Scientist: The target is the FAD assembly factor SdhE from Flavihumibacter solisilvae: MDSNKQKIKDIMGYCTISPRMVTILERFFLKIARDEEIKELDDWMHECLEHDQLFDLMIDENRDGSLSAIIPMLRKIANRQAGTESRAKKIMRLLFGENS

The starting binder is a nanobody: QVQLVESGGGLVQAGGSLRLSCAASGNIGSLNSMGWYRQTPGSQRELVATIRMRDLGEAGNTNYVDSVKGRFTISGDNAKNTVYLQMSSLKPEDTAVYYCNLKEFEIPGSPFARYWGQGTQVTVSS

In silico complex, binder last:
């Protein structure tokens, strides 16, 4: 298994990524990202150290021709994380309600 | 097209301080960030600290690896395109080659580039 792929999995244990951001990253490496998406990527990269690390590893994987396996892995992680967040928000609403 | 020149490394006793500098020259993109990585023999480079150069002074514009929080401070000077790493309370485990890094995008058009400096050795003796 590629050591950078494992490092990316490890990083994703300490941070989250939205399905939209995975799409932006995919479009960026395909060289079709719009200027607005590049600004979002720049903002995301600076949100925490883990995002900068993830981006660095993806640059390395792209240079080495290995990025095609990484994007589907990230999308699966992002979709799973998004589902978990939605359930947690629903549970919080059921337990605590809205202040009125 | 962009050159990074590091300075300030050296030999220091544990508990001591060093200040690293990295000056960037050339045409630098409108969205850019700088940072410091470090590497010991046989290991991959570890990200140490980053700074968003366009947001100097804003809360949240810097990030640090946990092992250096409270001991290292990254700062920047946009007029000189220079980043600094003030290292205090140095420990033997901080011994490494420290590399400056610059990541940039150019808007409009969005070309991307990543640059590395030559590295500067920091050695912390016990």
């Amino acid at each position: 298994m590629d050591s950078n792929k494992q490092k990316i999995k490890d990083i994703m244990g300490y941070c989250t990524i939205s399905p939209r951001m995975v799409t932006i990253l995919e479009r960026f490496f395909l060289k079709i990202a719009r200027d607005e998406e590049i600004k979002e990527l720049d903002d995301w990269m600076h949100e925490c150290l883990e995002h900068d690390q993830l981006f660095d590893l993806m640059i390395d994987e792209n240079r080495d021709g290995s990025l095609s396996a990484i994007i589907p892995m990230l999308r699966k992680i992002a979709n799973r994380q998004a589902g978990t967040e939605s359930r947690a928000k629903k549970i919080m609403r059921l337990l605590f309600g809205e202040n009125s | 097209q962009v050159q990074l020149v590091e300075s300030g490394g050296g030999l220091v006793q544990a508990g001591g301080s060093l200040r690293l500098s990295c000056a960037a020259s050339g045409n630098i993109g409108s969205l850019n960030s700088m940072g410091w990585y470090r590497q010991t023999p046989g290991s991959q480079r570890e990200l140490v600290a980053t700074i968003r150069m366009r947001d100097l002074g804003e809360a949240g514009n810097t990030n640090y690896v946990d092992s250096v929080k409270g001991r290292f401070t990254i700062s920047g000077d946009n007029a000189k395109n220079t980043v600094y790493l003030q290292m205090s309370s140095l420990k033997p485990e901080d011994t490494a080659v420290y590399y400056c890094n610059l990541k940039e995008f150019e808007i409009p058009g969005s070309p991307f580039a990543r640059y590395w400096g030559q590295g500067t050795q920091v050695t912390v003796s016990s």

Where do they meet?

Colleague: On a mostly helical face of SdhE, where hydrophobic Phe28, Ile38, Met45, Phe55 and Ile59 lie among acidic Asp35, Asp42, Asp52 and Asp56. The nanobody's CDR3 loop covers much of this, while CDR1, CDR2 and the framework reach the area around the target's His46. Numbering is sequential along each chain, not by an antibody scheme. Every structure and binding verdict here comes from computation, not experiment.

Scientist: Take the start as the working design. What does Ile107→Leu + Phe112→Leu + Arg114→Gln do in CDR3?

Colleague: It scores about the same, so the working design stands. Both leucines keep their predecessors' contacts. Gln114 gives up salt bridges to the target's Asp56 and Asp60, but also removes a positive charge near its Arg63, which may compensate.

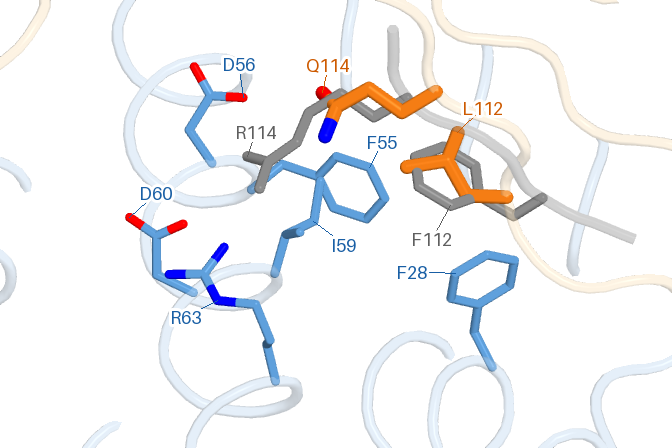
Phe112→Leu and Arg114→Gln near the target's Phe55, Asp56 and Ile59, with old side chains gray, new ones orange and target residues blue. Only one of the repeated predictions is pictured each time, with dashes for its possible hydrogen bonds; the text follows the consensus of the predictions, so the two can differ.

Scientist: And Thr50→Lys, in CDR2?

Colleague: The score holds level, and the change is dropped. Threonine only grazes the target, whereas lysine forms a salt bridge to its Asp52 and a hydrogen bond to its Met45 backbone. The binder's Asn63 loses contacts, though, perhaps cancelling the gain.

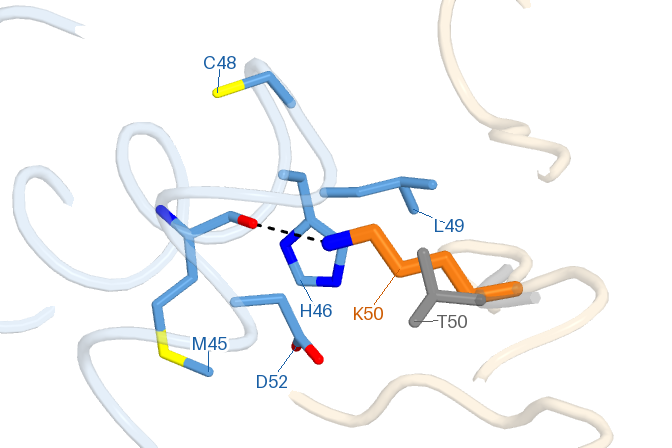
Thr50→Lys beside the target's Met45, His46 and Asp52.

Scientist: What about Pro111→Thr, in CDR3?

Colleague: This mutant scores above the start and becomes the working design. Proline makes no lasting contact, and threonine only brushes the target's Phe28 and Lys31, which explains little. Removing proline's backbone constraint may let the loop settle better.

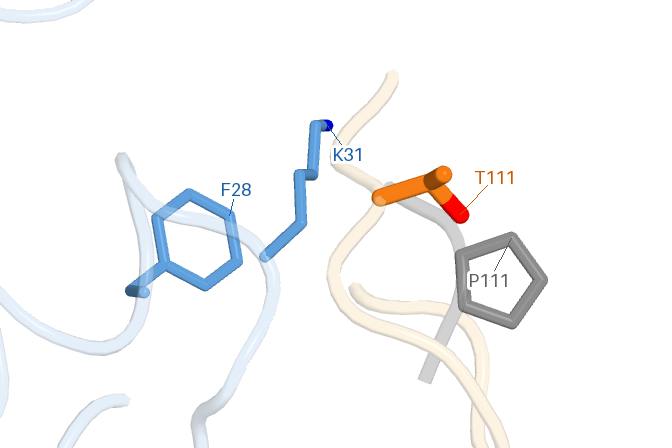
Pro111→Thr near the target's Phe28 and Lys31.

Scientist: How does Asn32→Gly fare in CDR1?

Colleague: It ties with the working design and is not kept. Asparagine has no stable partner, while glycine's backbone hydrogen-bonds to the target's Asp42 and His46, to no evident benefit.

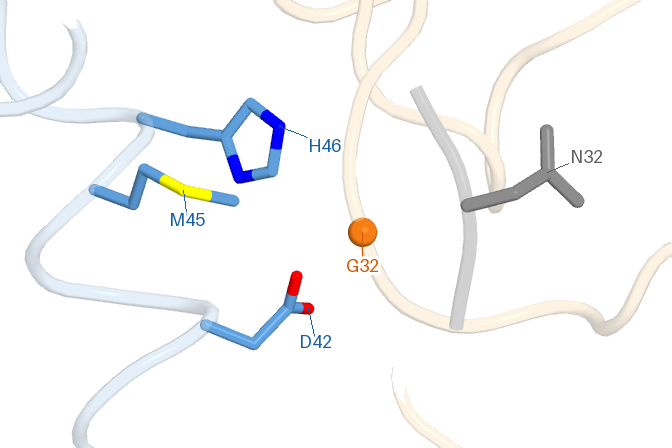
Asn32→Gly beside the target's Asp42 and His46.

Scientist: Suppose CDR3 takes Ser110→Trp + Phe112→Val + Arg114→Leu.

Colleague: That is less likely to bind, by the model, and is set aside. Trp110 hydrogen-bonds to the target's Asp35, but the smaller Val112 no longer reaches its Met45 and Phe55, and Leu114 cannot form arginine's salt bridges. Either loss could contribute.

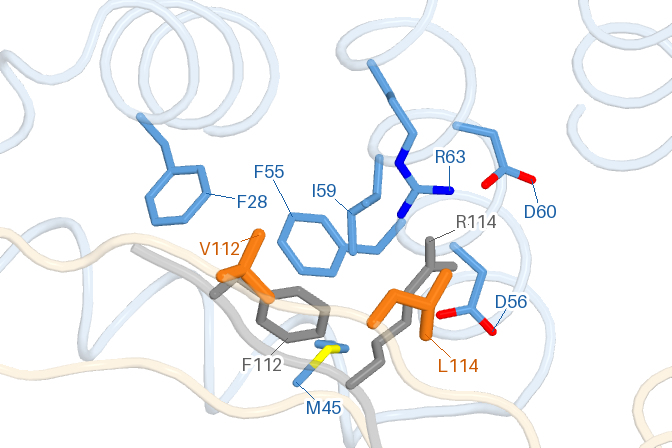
Phe112→Val and Arg114→Leu near the target's Met45, Phe55, Asp56 and Asp60.

Scientist: What does Ile107→Leu do alone?

Colleague: The score hardly moves, so isoleucine stays. Both side chains rest against the target's Asp35, Ile38 and Lys39, a spot that seems indifferent to their branching.

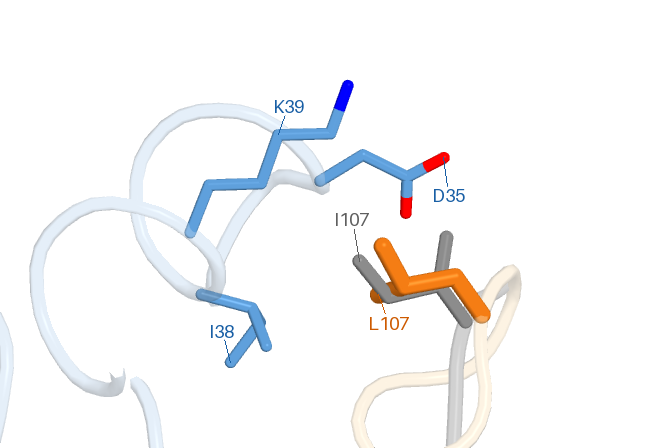
Ile107→Leu against the target's Asp35, Ile38 and Lys39.

Scientist: And Leu31→Glu + Ser110→His + Phe112→Ile?

Colleague: It scores below the working design and is discarded. His110 gains a hydrogen bond to the target's Ala33 backbone, but Ile112 loses the target's Phe28. In CDR1, Glu31 loses leucine's light contacts and brings negative charge toward an acidic surface. The effects cannot be separated.

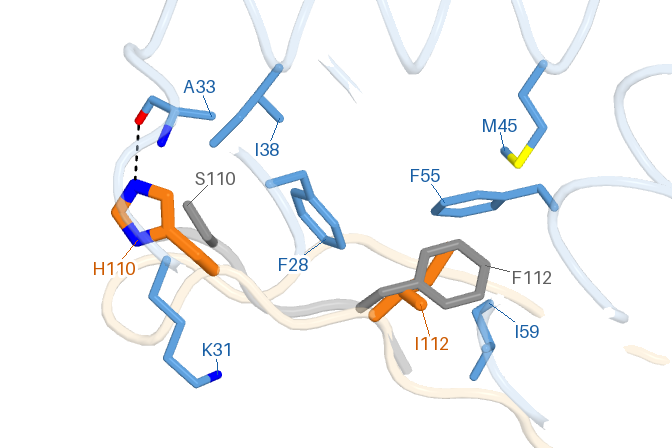
Ser110→His and Phe112→Ile near the target's Phe28, Ala33 and Phe55.

Scientist: How about Ser33→Ile + Thr111→Asn + Phe112→Ile?

Colleague: By the model, this mutant is less likely to bind, so it is dropped. In CDR1, Ile33 trades serine's hydrogen bond to the target's His46 for packing on Met45. Asn111 hydrogen-bonds to the target's Lys31, while Ile112 loses Met45. Replacing Phe112 is a recurring suspect, though not isolated here.

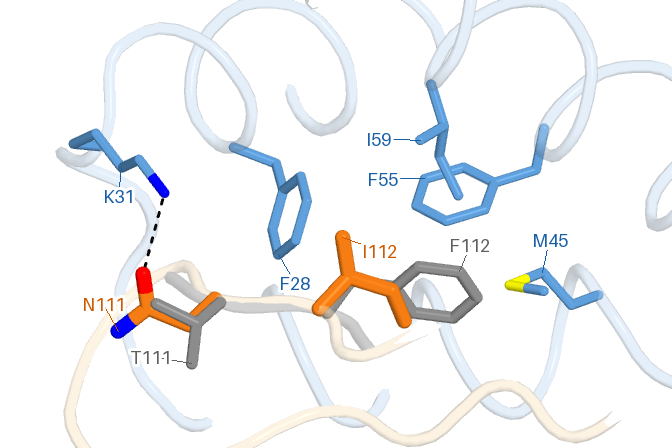
Phe112→Ile and Thr111→Asn near the target's Phe28, Lys31 and Met45.

Scientist: What happens with Asn32→Gly + Glu104→Gln + Arg114→Gln?

Colleague: It scores above the working design and replaces it, carrying all three changes forward. Gly32 again bonds through its backbone to the target's Asp42 and His46. Gln114 sheds both the salt bridges and the like-charge encounter with the target's Arg63. CDR3 position 104 has no steady contact either way, but neutralizing it may suit this acidic face. Gly32 alone makes no difference, and no single change can claim the gain.

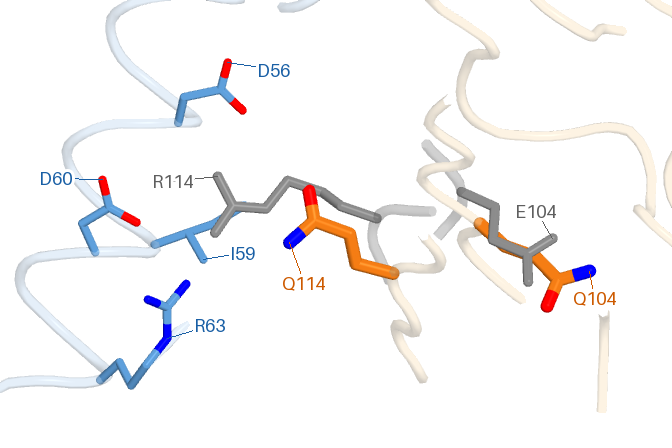
Arg114→Gln and Glu104→Gln, with the target's Asp56, Ile59, Asp60 and Arg63.

Scientist: What of Phe112→Tyr?

Colleague: The mutant scores below the new working design, so phenylalanine stays. Tyrosine touches the same target residues, Phe28, Phe55 and Ile59, but its hydroxyl may be poorly accommodated among them. The binder's Gly32 and Ser110 also each lose a hydrogen bond.

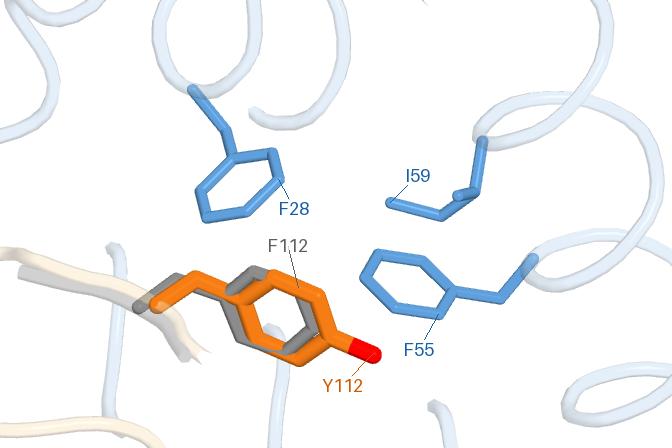
Phe112→Tyr against the target's Phe28, Phe55 and Ile59.

Scientist: And Phe105→Trp, also in CDR3?

Colleague: It comes out even and is not adopted. Tryptophan keeps most of phenylalanine's hydrophobic contacts, losing the target's Leu41 and adding a hydrogen bond to Asp42. The binder's Gly109 and Ser110 lose bonds to the target's Asp35, so the larger ring may fit at some cost to the loop.

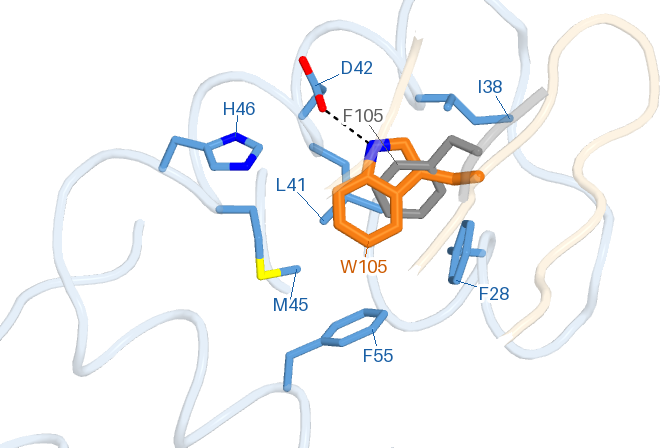
Phe105→Trp among the target's Phe28, Ile38, Leu41, Asp42 and Met45.

Scientist: What does Lys103→Gln do in that loop?

Colleague: It scores far below the working design and is rejected. Lysine forms salt bridges with the target's Asp52 and Asp56 and lies against Phe55. Neutral glutamine scarcely reaches those aspartates. As the only change, it suggests that this charge pairing anchors the interface.

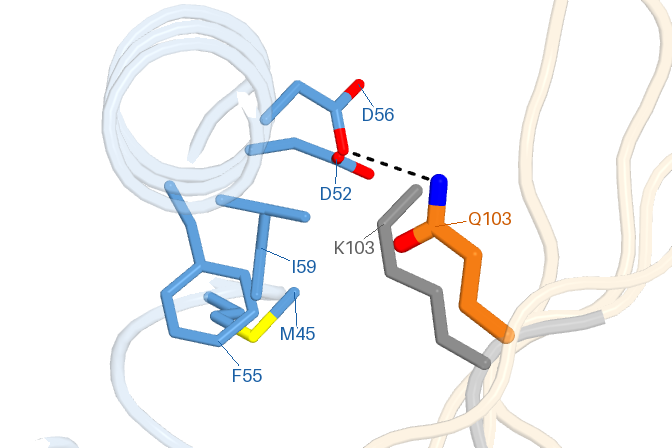
Lys103→Gln near the target's Asp52, Phe55 and Asp56.

Scientist: How does Thr50→Asn compare?

Colleague: About equal, so threonine remains. Asparagine turns a glancing contact with the target's Asp52 into a hydrogen bond, but the binder's Arg52 loses its salt bridge to the target's Asp42. As with lysine here, a local gain comes with losses elsewhere.

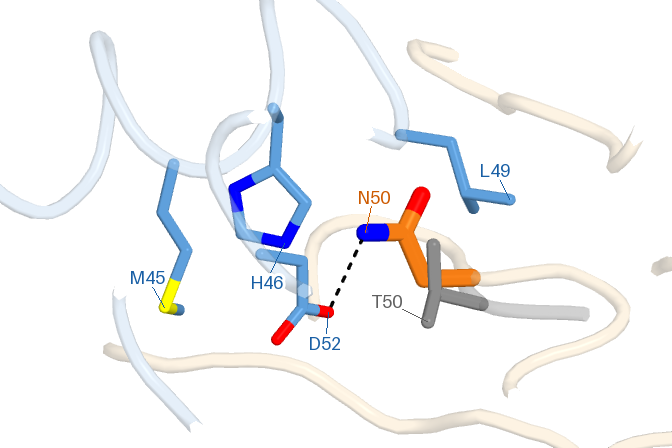
Thr50→Asn beside the target's Leu49 and Asp52.

Scientist: Consider Phe105→Tyr + Gly109→Asn + Phe112→Ala.

Colleague: That is much less likely to bind, by the model, and goes no further. Tyr105 adds a hydrogen bond to the target's Asp42 but loses Leu41. Asn109 lacks glycine's backbone bond to the target's Asp35, and Ala112 is too short to reach Phe55 or Ile59. Lost hydrophobic cover and a disturbed loop are both plausible causes.

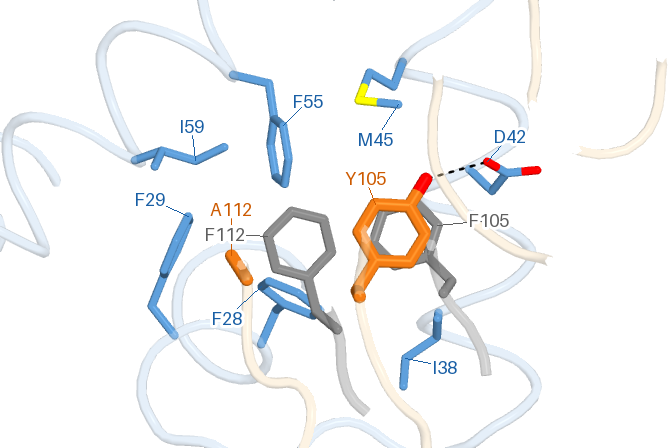
Phe105→Tyr and Phe112→Ala near the target's Phe28, Asp42, Phe55 and Ile59.

Scientist: And Arg54→Tyr, in CDR2?

Colleague: The score is essentially unchanged, and arginine stays. In this working design it only skims the target's Asp43, so little is lost when tyrosine finds no partner.

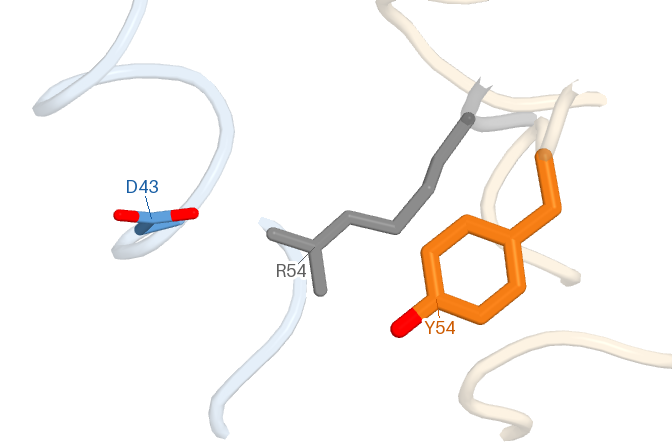
Arg54→Tyr near the target's Asp43.

Scientist: What about Ser110→Ala?

Colleague: It scores on a par with the working design, which stands. Alanine loses serine's side-chain hydrogen bonds around the target's Ala33 and Asp35, yet keeps the backbone bond to Asp35 and the packing on Ile38. The hydroxyl appears dispensable.

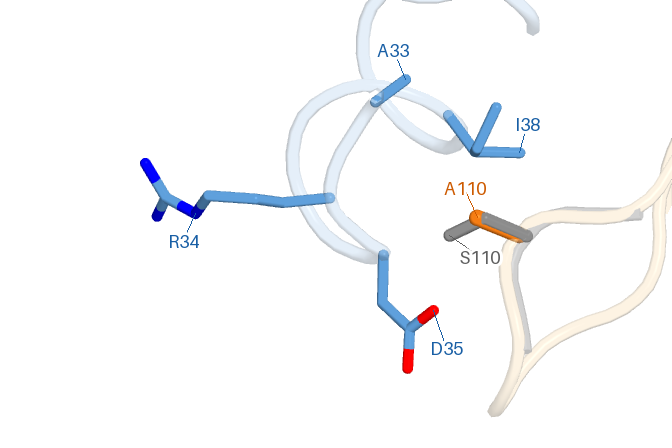
Ser110→Ala beside the target's Ala33, Asp35 and Ile38.

Scientist: And Leu31→Tyr + Lys103→Asn + Ser110→Ala?

Colleague: This mutant scores far below the working design and is discarded. Tyr31 adds contact with the target's Lys39, and Ala110 behaves as it does alone. Asn103 loses the salt bridges to the target's Asp52 and Asp56. Given the glutamine result, that is the likeliest cause, although Tyr31 is never tested separately.

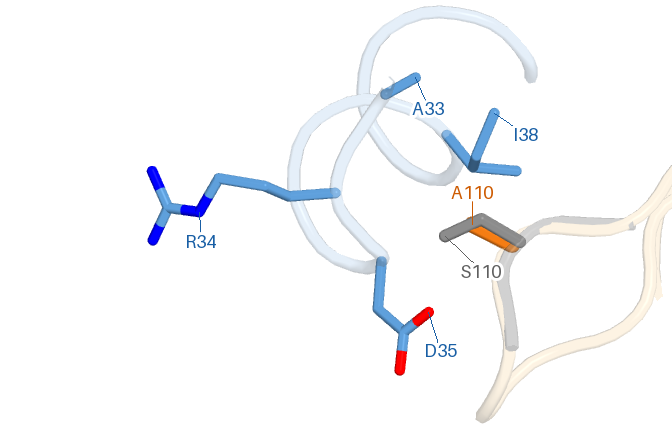
Ser110→Ala with the target's Ala33, Arg34, Asp35 and Ile38.

Scientist: Which design is best overall?

Colleague: The one with Asn32→Gly + Glu104→Gln + Pro111→Thr + Arg114→Gln. It scores far above the start, and its interface is predicted with confidence: QVQLVESGGGLVQAGGSLRLSCAASGNIGSLGSMGWYRQTPGSQRELVATIRMRDLGEAGNTNYVDSVKGRFTISGDNAKNTVYLQMSSLKPEDTAVYYCNLKQFEIPGSTFAQYWGQGTQVTVSS

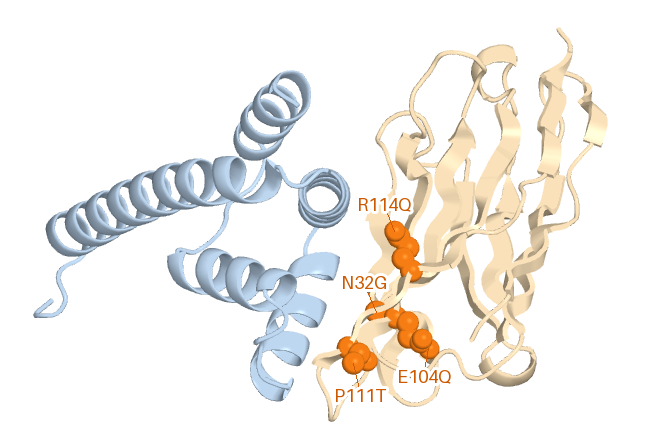
The final complex, with the target pale blue, the binder pale orange and side chains that differ from the start as orange spheres.

Scientist: So what does this target want from a binder?

Colleague: The predictions favor lysine at binder position 103, pairing with the target's Asp52 and Asp56, and hydrophobic rings over the patch around its Phe28 and Phe55. Phenylalanine serves at 105 and 112, with tryptophan tolerated at 105 and leucine tolerated at 112 in one combination. Binder positions 107 and 110 cover the target's Ile38, accepting isoleucine or leucine and serine or alanine, respectively. Threonine is preferred to proline at 111, and Gly32, Gln104 and Gln114 are favored as a set. The binder's Arg52, Tyr37 and Asn63 add polar contacts, though their importance is untested.

The predictions argue against neutralizing 103 or placing tyrosine at 112 and, less conclusively, against valine, isoleucine or alanine at 112. An extra hydrogen bond or salt bridge does not by itself promise better predicted binding.